The target is a DUF2971 domain-containing protein from Aeromonas.

Target sequence: MMDVDNDKQFFRYKYIPFGVDKLSLNIITKGTIKFTCPLDFNDPFDCQPLVSTDLLHETRGFKKAELLLLEQNYNYFELKLKRDEIISKLKRRIKSGDFISELLKGVGVLSLSRQYDNALMWSHYADYHKGFVVGFRYSKPEDLQEYVEDPIAESLIPYKVEYSKDKPVYTLSSNDFDMSVLLTKDDIWKYEAEERAFTCGEKPGIYEYDRAKRLHCVIAGAKISKDDLTLLKNAVQQASKELGRKIKFKQAKLSEKTYDLEFVDIKYKYKK

Starting minibinder sequence: MLEELLESLYEEIQEEMEDEIEEFIEEAEEEGEPPNYSEIHFIRLKHSHPYQFAALFLQKVYKFA

All structures and binding outcomes here are a model's predictions, and none has been measured experimentally.

Trial 1 makes the substitutions H49G/P50Q/A65L in the starting binder. Its His49 rests against target Val107, Phe177, Met179 and Leu182, Pro50 touches Phe177, and Ala65 grazes Leu69 and Lys82. The predicted effect is strongly positive, and the variant becomes the reference. Gly49 gives up most of the histidine's contacts, Gln50 stays against target Phe177, and Leu65 reaches Leu68 and Lys82. Added nonpolar packing at the binder's end may help, although no single substitution can be credited.

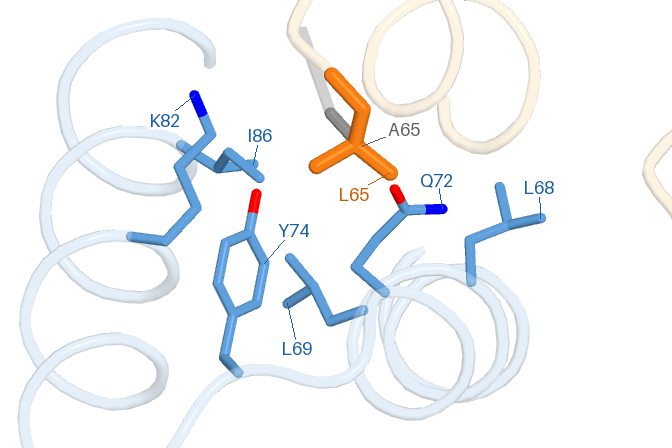
A65L near target Leu68, Leu69 and Lys82, with the old side chain gray, the new one orange and target residues blue. The close-ups each come from a single predicted structure, whose polar contacts are dashed; only those that persist from model to model count as bonds in the text.

Trial 2 introduces I13E/K60R. Binder Ile13 lies against target Arg60, while binder Lys60 pairs with target Glu102 close to the like-charged Arg93. By the model, the variant is less likely to bind, and it is dropped. Glu13 forms a salt bridge with target Arg60, and the new arginine keeps both of the lysine's charge interactions. These contacts do not explain the decline.

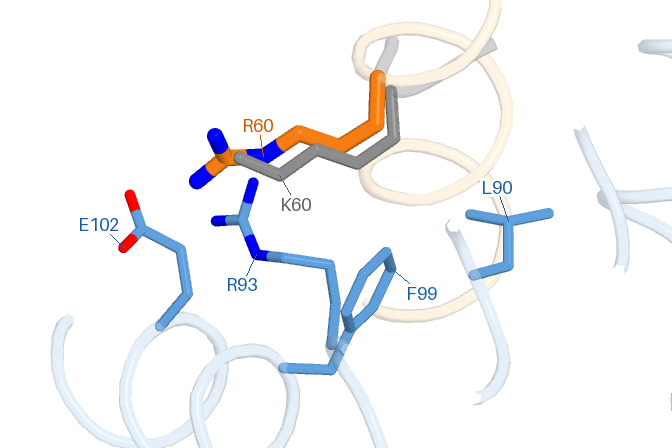
K60R beside target Arg93 and Glu102.

Trial 3 tests A54Q/F57I. Binder Ala54 only brushes target Gly61 and Asp176, and Phe57 contacts Leu56, Thr59, Gly61, Ile94 and Phe99. Binding becomes more likely in the model, making this the new reference. Gln54 hydrogen-bonds to the backbone of target Arg60 and Gly61, while Ile57 sits against Thr59, Gly61, Phe62 and Phe99. The pair plausibly adds a polar anchor while preserving hydrophobic packing.

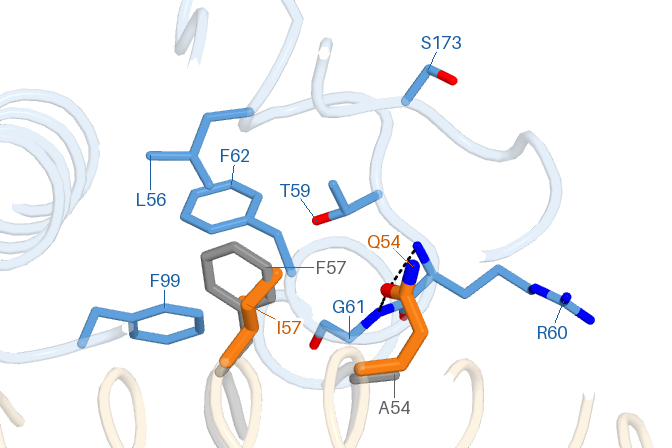
A54Q/F57I among target Thr59, Arg60, Gly61, Phe62 and Phe99.

Trial 4 combines H41R/F53A/Y62N. In the reference, His41 contacts target Ile152, Ile157 and Tyr159, Phe53 contacts Phe99 and Leu172, and Tyr62 contacts Leu68. The predicted effect is positive, and this variant takes over as the reference. Arg41 hydrogen-bonds to the backbone of target Glu154 and Phe198, Ala53 touches Leu103, and Asn62 remains on Leu68. Binder Gln54 also gains a bond to the backbone of target Leu172. Arginine's reach and the room freed at position 53 could both contribute.

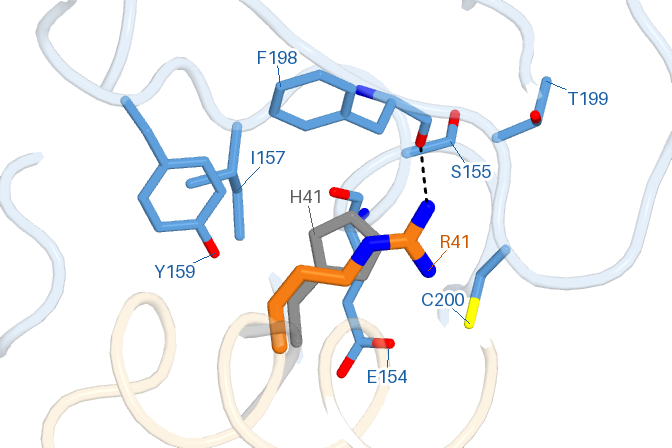
H41R among target Glu154, Ile157, Tyr159 and Phe198.

Trial 5 applies R44K/S48A/L58I. Binder Arg44 skims target Cys200, Ser48 hydrogen-bonds to the Gly201 backbone, and Leu58 covers Gly61, Lys64 and Ala65. The predicted effect is neutral, so the reference stays. Lys44 gains a salt bridge with target Glu154, Ala48 loses the hydrogen bond, and Ile58 keeps the leucine's partners. The gain and loss may cancel, or both may be minor.

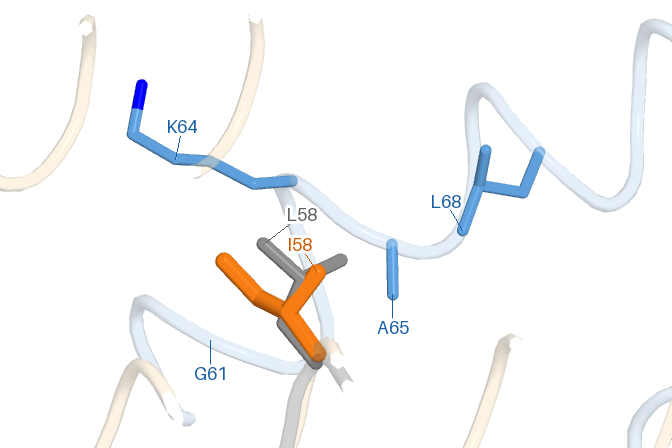
L58I over target Gly61, Lys64 and Ala65.

Trial 6 pairs S38A/L58I. Binder Ser38 makes a backbone hydrogen bond with target Tyr159, and Leu58 lies on Gly61, Lys64 and Ala65. The model finds the variant about as likely to bind, and it is not adopted. Both sets of contacts survive, probably because a backbone bond needs no serine hydroxyl and isoleucine resembles leucine.

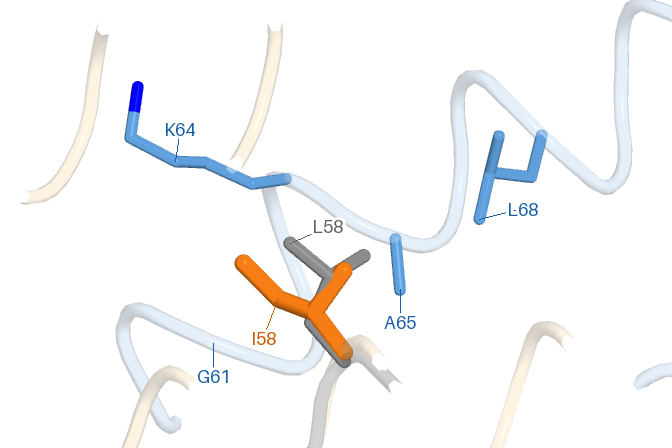
L58I beside target Gly61, Lys64, Ala65 and Leu68.

Trial 7 makes L9E/L56N/L58T. Binder Leu9 touches target Arg60, Leu56 lies against Phe99, Glu102 and Leu103, and Leu58 covers Gly61, Lys64 and Ala65. The variant is far less likely to bind, by the model, and is discarded. It cannot be placed reliably on the target, so its contacts are unknown. Trading these leucines for polar residues probably removes hydrophobic packing, though their separate effects are unresolved.

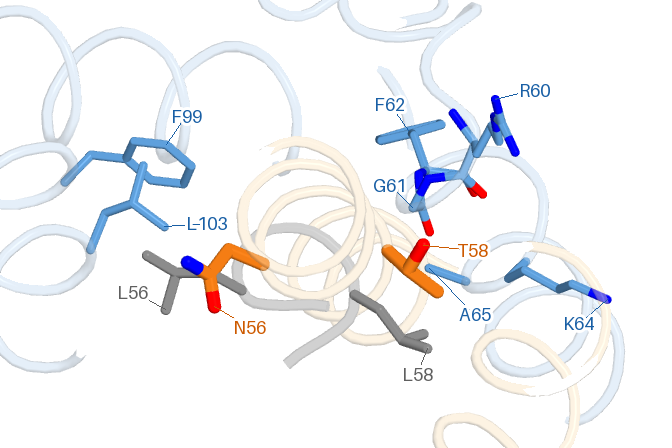
L56N/L58T laid onto the reference's pose, near target Gly61, Ala65, Phe99 and Leu103.

Trial 8 introduces R41Y/A53Y/L58H. Binder Arg41 bonds to the backbone of target Glu154 and Phe198, Ala53 touches Leu103, and Leu58 rests on the helix bearing Gly61 and Ala65. The predicted effect is strongly negative, and the reference stands. The model settles on no dependable arrangement of the complex. Rigid rings may fit these sites poorly, but any of the substitutions could be responsible.

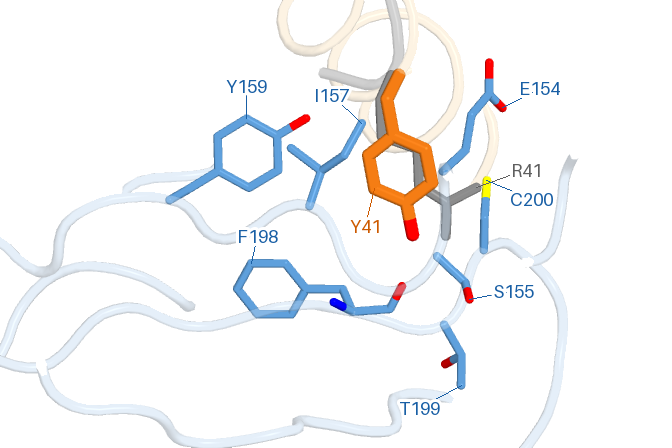
R41Y laid onto the reference's pose, near target Glu154, Tyr159 and Phe198.

Trial 9 tests E16Y/R44L/V61I. Binder Glu16 forms a salt bridge with target Arg60, Arg44 grazes Cys200, and Val61 contacts Phe62, Ala65 and Ile86. Predicted binding is essentially unchanged, as is the reference. Tyr16 meets target Asn175, Leu44 meets Pro151 and Ile152, and Ile61 keeps the valine's partners. Binder Glu12 now pairs with target Arg60, perhaps replacing the lost bridge.

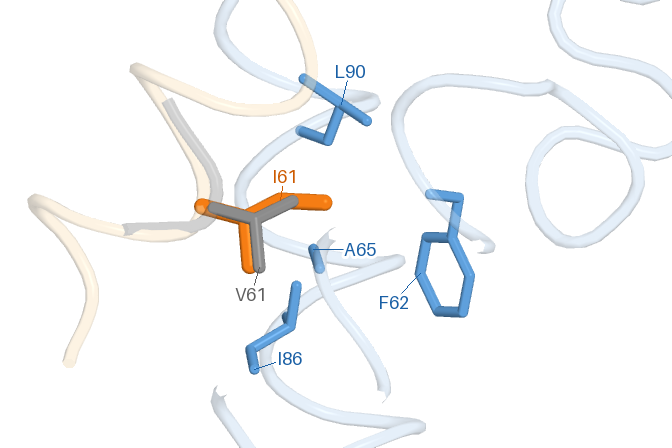
V61I against target Phe62, Ala65 and Ile86.

Trial 10 applies R41L/L45Y/K46R. Binder Arg41 bonds to the backbone of target Glu154 and Phe198, Leu45 contacts Tyr159, Met179, Phe198 and Cys200, and Lys46 pairs with Asp176. The model sees no clear difference, and the reference is retained. Leu41 keeps only target Ile157, but Tyr45 adds a hydrogen bond to the Phe198 backbone, and Arg46 preserves the salt bridge. Arg41 is thus dispensable in this combination, possibly because the tyrosine compensates.

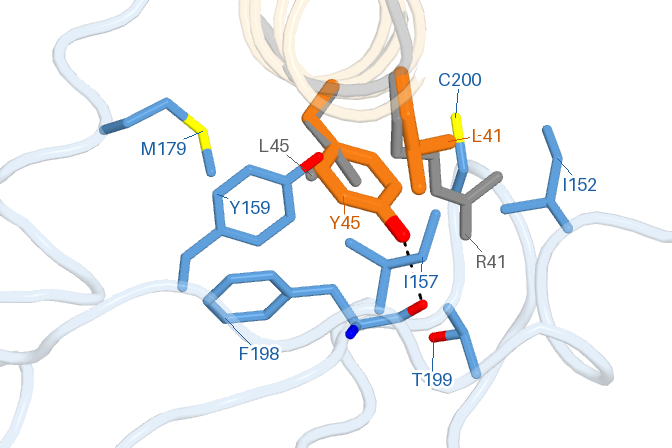
R41L/L45Y among target Ile157, Tyr159, Met179 and Phe198.

Trial 11 makes P35L/Q50F. Binder Pro35, in a loop, touches target Leu144, and Gln50 in the current reference hydrogen-bonds to the backbone of Ser174, Asn175 and Phe177. The predicted effect is negative, and the variant is set aside. Leu35 has no stable partner, while Phe50 lies against target Arg60, Asn175, Asp176 and Phe177 without those bonds. A ring likely suits exposed backbone less well than an amide does, and losing proline may loosen the binder's loop.

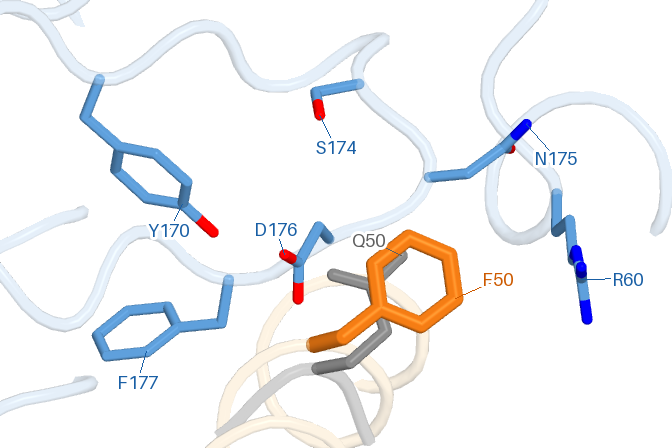
Q50F beside target Ser174, Asn175, Asp176 and Phe177.

Trial 12 pairs K60N/F64M. Binder Lys60 touches target Leu90 and bridges to Glu102 near Arg93. Binder Phe64 contacts Ile86, Lys89 and Leu90, with a backbone bond to Lys82. Binding is about equally likely in the model, so neither substitution is kept. Asn60 hydrogen-bonds to target Arg93, and Met64 retains the phenylalanine's contacts. Relief of charge repulsion may offset the lost salt bridge.

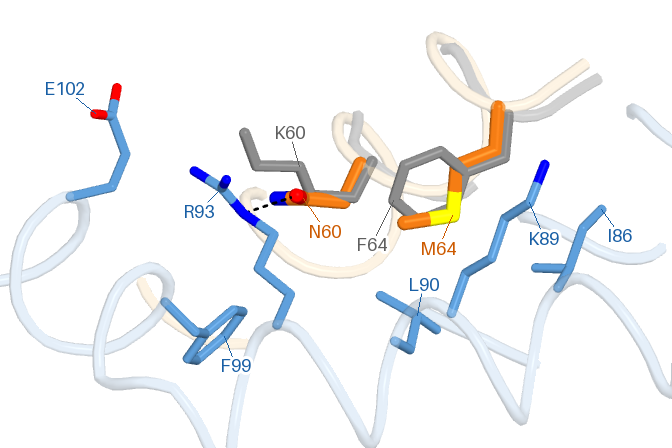
K60N/F64M near target Ile86, Leu90, Arg93 and Glu102.

Trial 13 combines E16D/F42M/L58P. Binder Glu16 pairs with target Arg60, Phe42 contacts Tyr159, Met179 and Leu183, and Leu58 covers Gly61, Lys64 and Ala65. The predicted effect is negligible, leaving the reference in place. Asp16 keeps the bridge, Met42 loses only target Leu183, and Pro58 holds the same partners. Proline often disrupts helices, but here its nonpolar ring apparently serves.

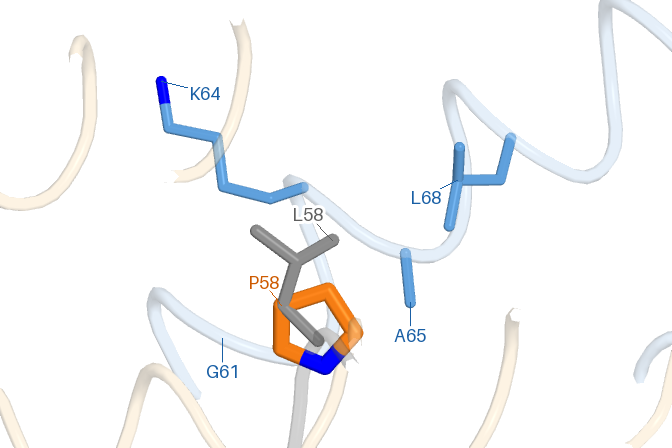
L58P over target Gly61, Lys64 and Ala65.

Trial 14 introduces L2M/G49M/F64E. Binder Leu2 and Gly49 only brush target Leu68 and Phe177, respectively, while Phe64 contacts Ile86, Lys89 and Leu90. The variant is neither more nor less likely to bind, by the model, and is not carried forward. Met2 stays peripheral, Met49 reaches target Leu103, Val107, Phe177 and Leu182, and Glu64 exchanges some packing for a salt bridge with Lys89. Filling the space at position 49 brings no evident benefit in this combination.

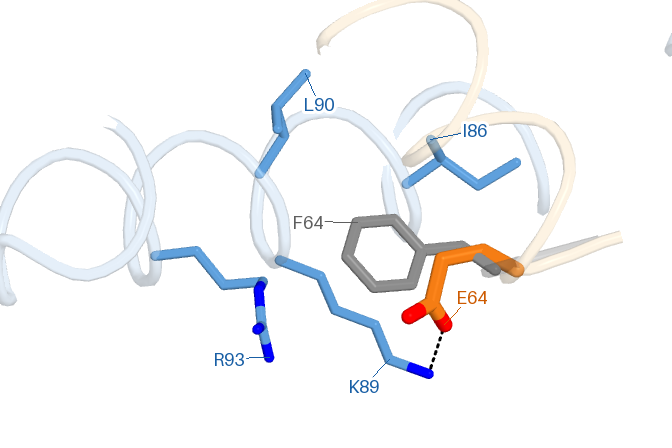
F64E beside target Ile86, Lys89 and Leu90.

Trial 15 tests A53F/Q54A/L56G. Binder Ala53 touches target Leu103, Gln54 bonds to the backbone of Arg60, Gly61 and Leu172, and Leu56 contacts Phe99, Glu102 and Leu103. The model rates binding as less likely, and the reference holds. Phe53 packs widely, including on target Phe99, Tyr170 and Leu172, but Ala54 loses the hydrogen bonds and Gly56 scarcely reaches Phe99. Those losses, with glycine's tendency to weaken a helix, may outweigh the added packing.

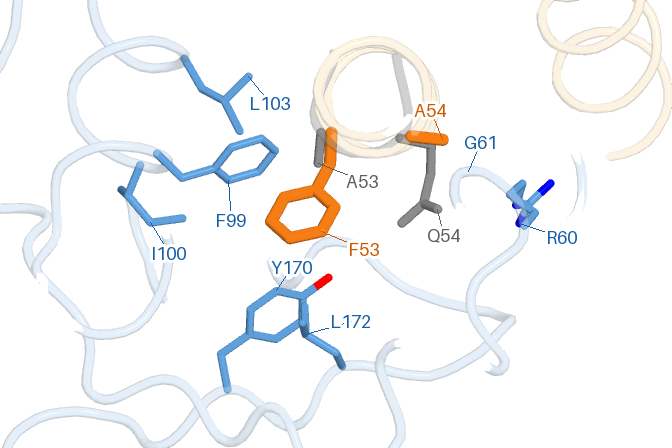
A53F/Q54A near target Arg60, Gly61, Phe99, Leu103 and Leu172.

Trial 16 applies F42Y/F64M. Binder Phe42 contacts target Tyr159, Met179 and Leu183, and Phe64 contacts Ile86, Lys89 and Leu90. The predicted effect is neutral, and the reference is kept. Tyr42 loses target Leu183 and Met64 loses the backbone bond to Lys82, but both keep their other partners, which apparently suffices.

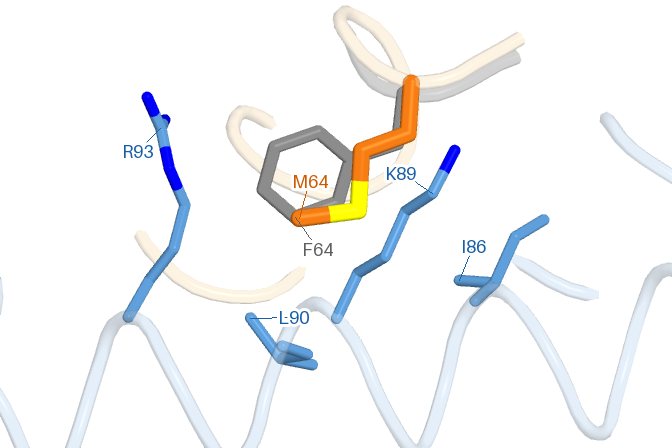
F64M against target Ile86, Lys89 and Leu90.

The best design overall comes from trial 4. It carries H41R/H49G/P50Q/F53A/A54Q/F57I/Y62N/A65L, has a confidently modelled interface, and is predicted to be far more likely to bind than the starting binder.

Final sequence: MLEELLESLYEEIQEEMEDEIEEFIEEAEEEGEPPNYSEIRFIRLKHSGQYQAQALILQKVNKFL

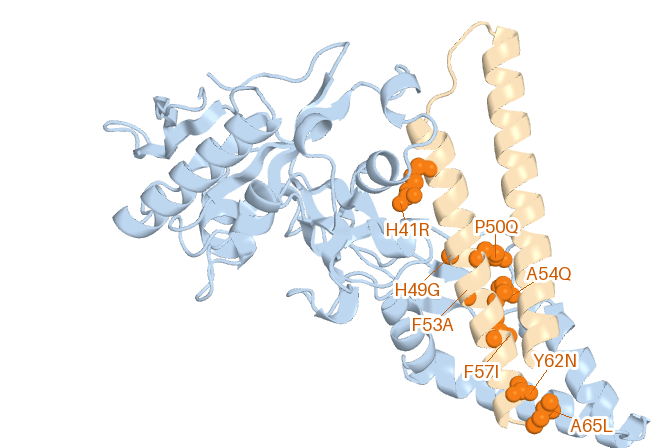
The final complex, with the target pale blue, the binder pale orange and side chains that differ from the start as orange spheres.

The predictions favor a binder whose second helix carries most of the interface, although substitutions were always tried in groups, so individual roles are inferred. Nonpolar side chains suit binder positions 56, 57, 58, 61 and 65, which face target Phe99, Leu103, Ile86 and the helix from Gly61 to Leu69. Large, mostly nonpolar ones suit positions 42 and 45, against target Tyr159 and Met179. Glutamines at binder positions 50 and 54 supply hydrogen bonds to the target backbone, as does arginine at 41, where leucine is tolerated alongside Tyr45. Small residues suffice at binder positions 49 and 53, while 16, 44 and 64 accept varied chemistry.

The predictions disfavor combinations that make binder Leu56 and Leu58 polar, remove the side chain at 56, replace either glutamine with a nonpolar residue, or put rings at 41, 53 and 58 together. An added salt bridge or broader packing does not reliably improve predicted binding.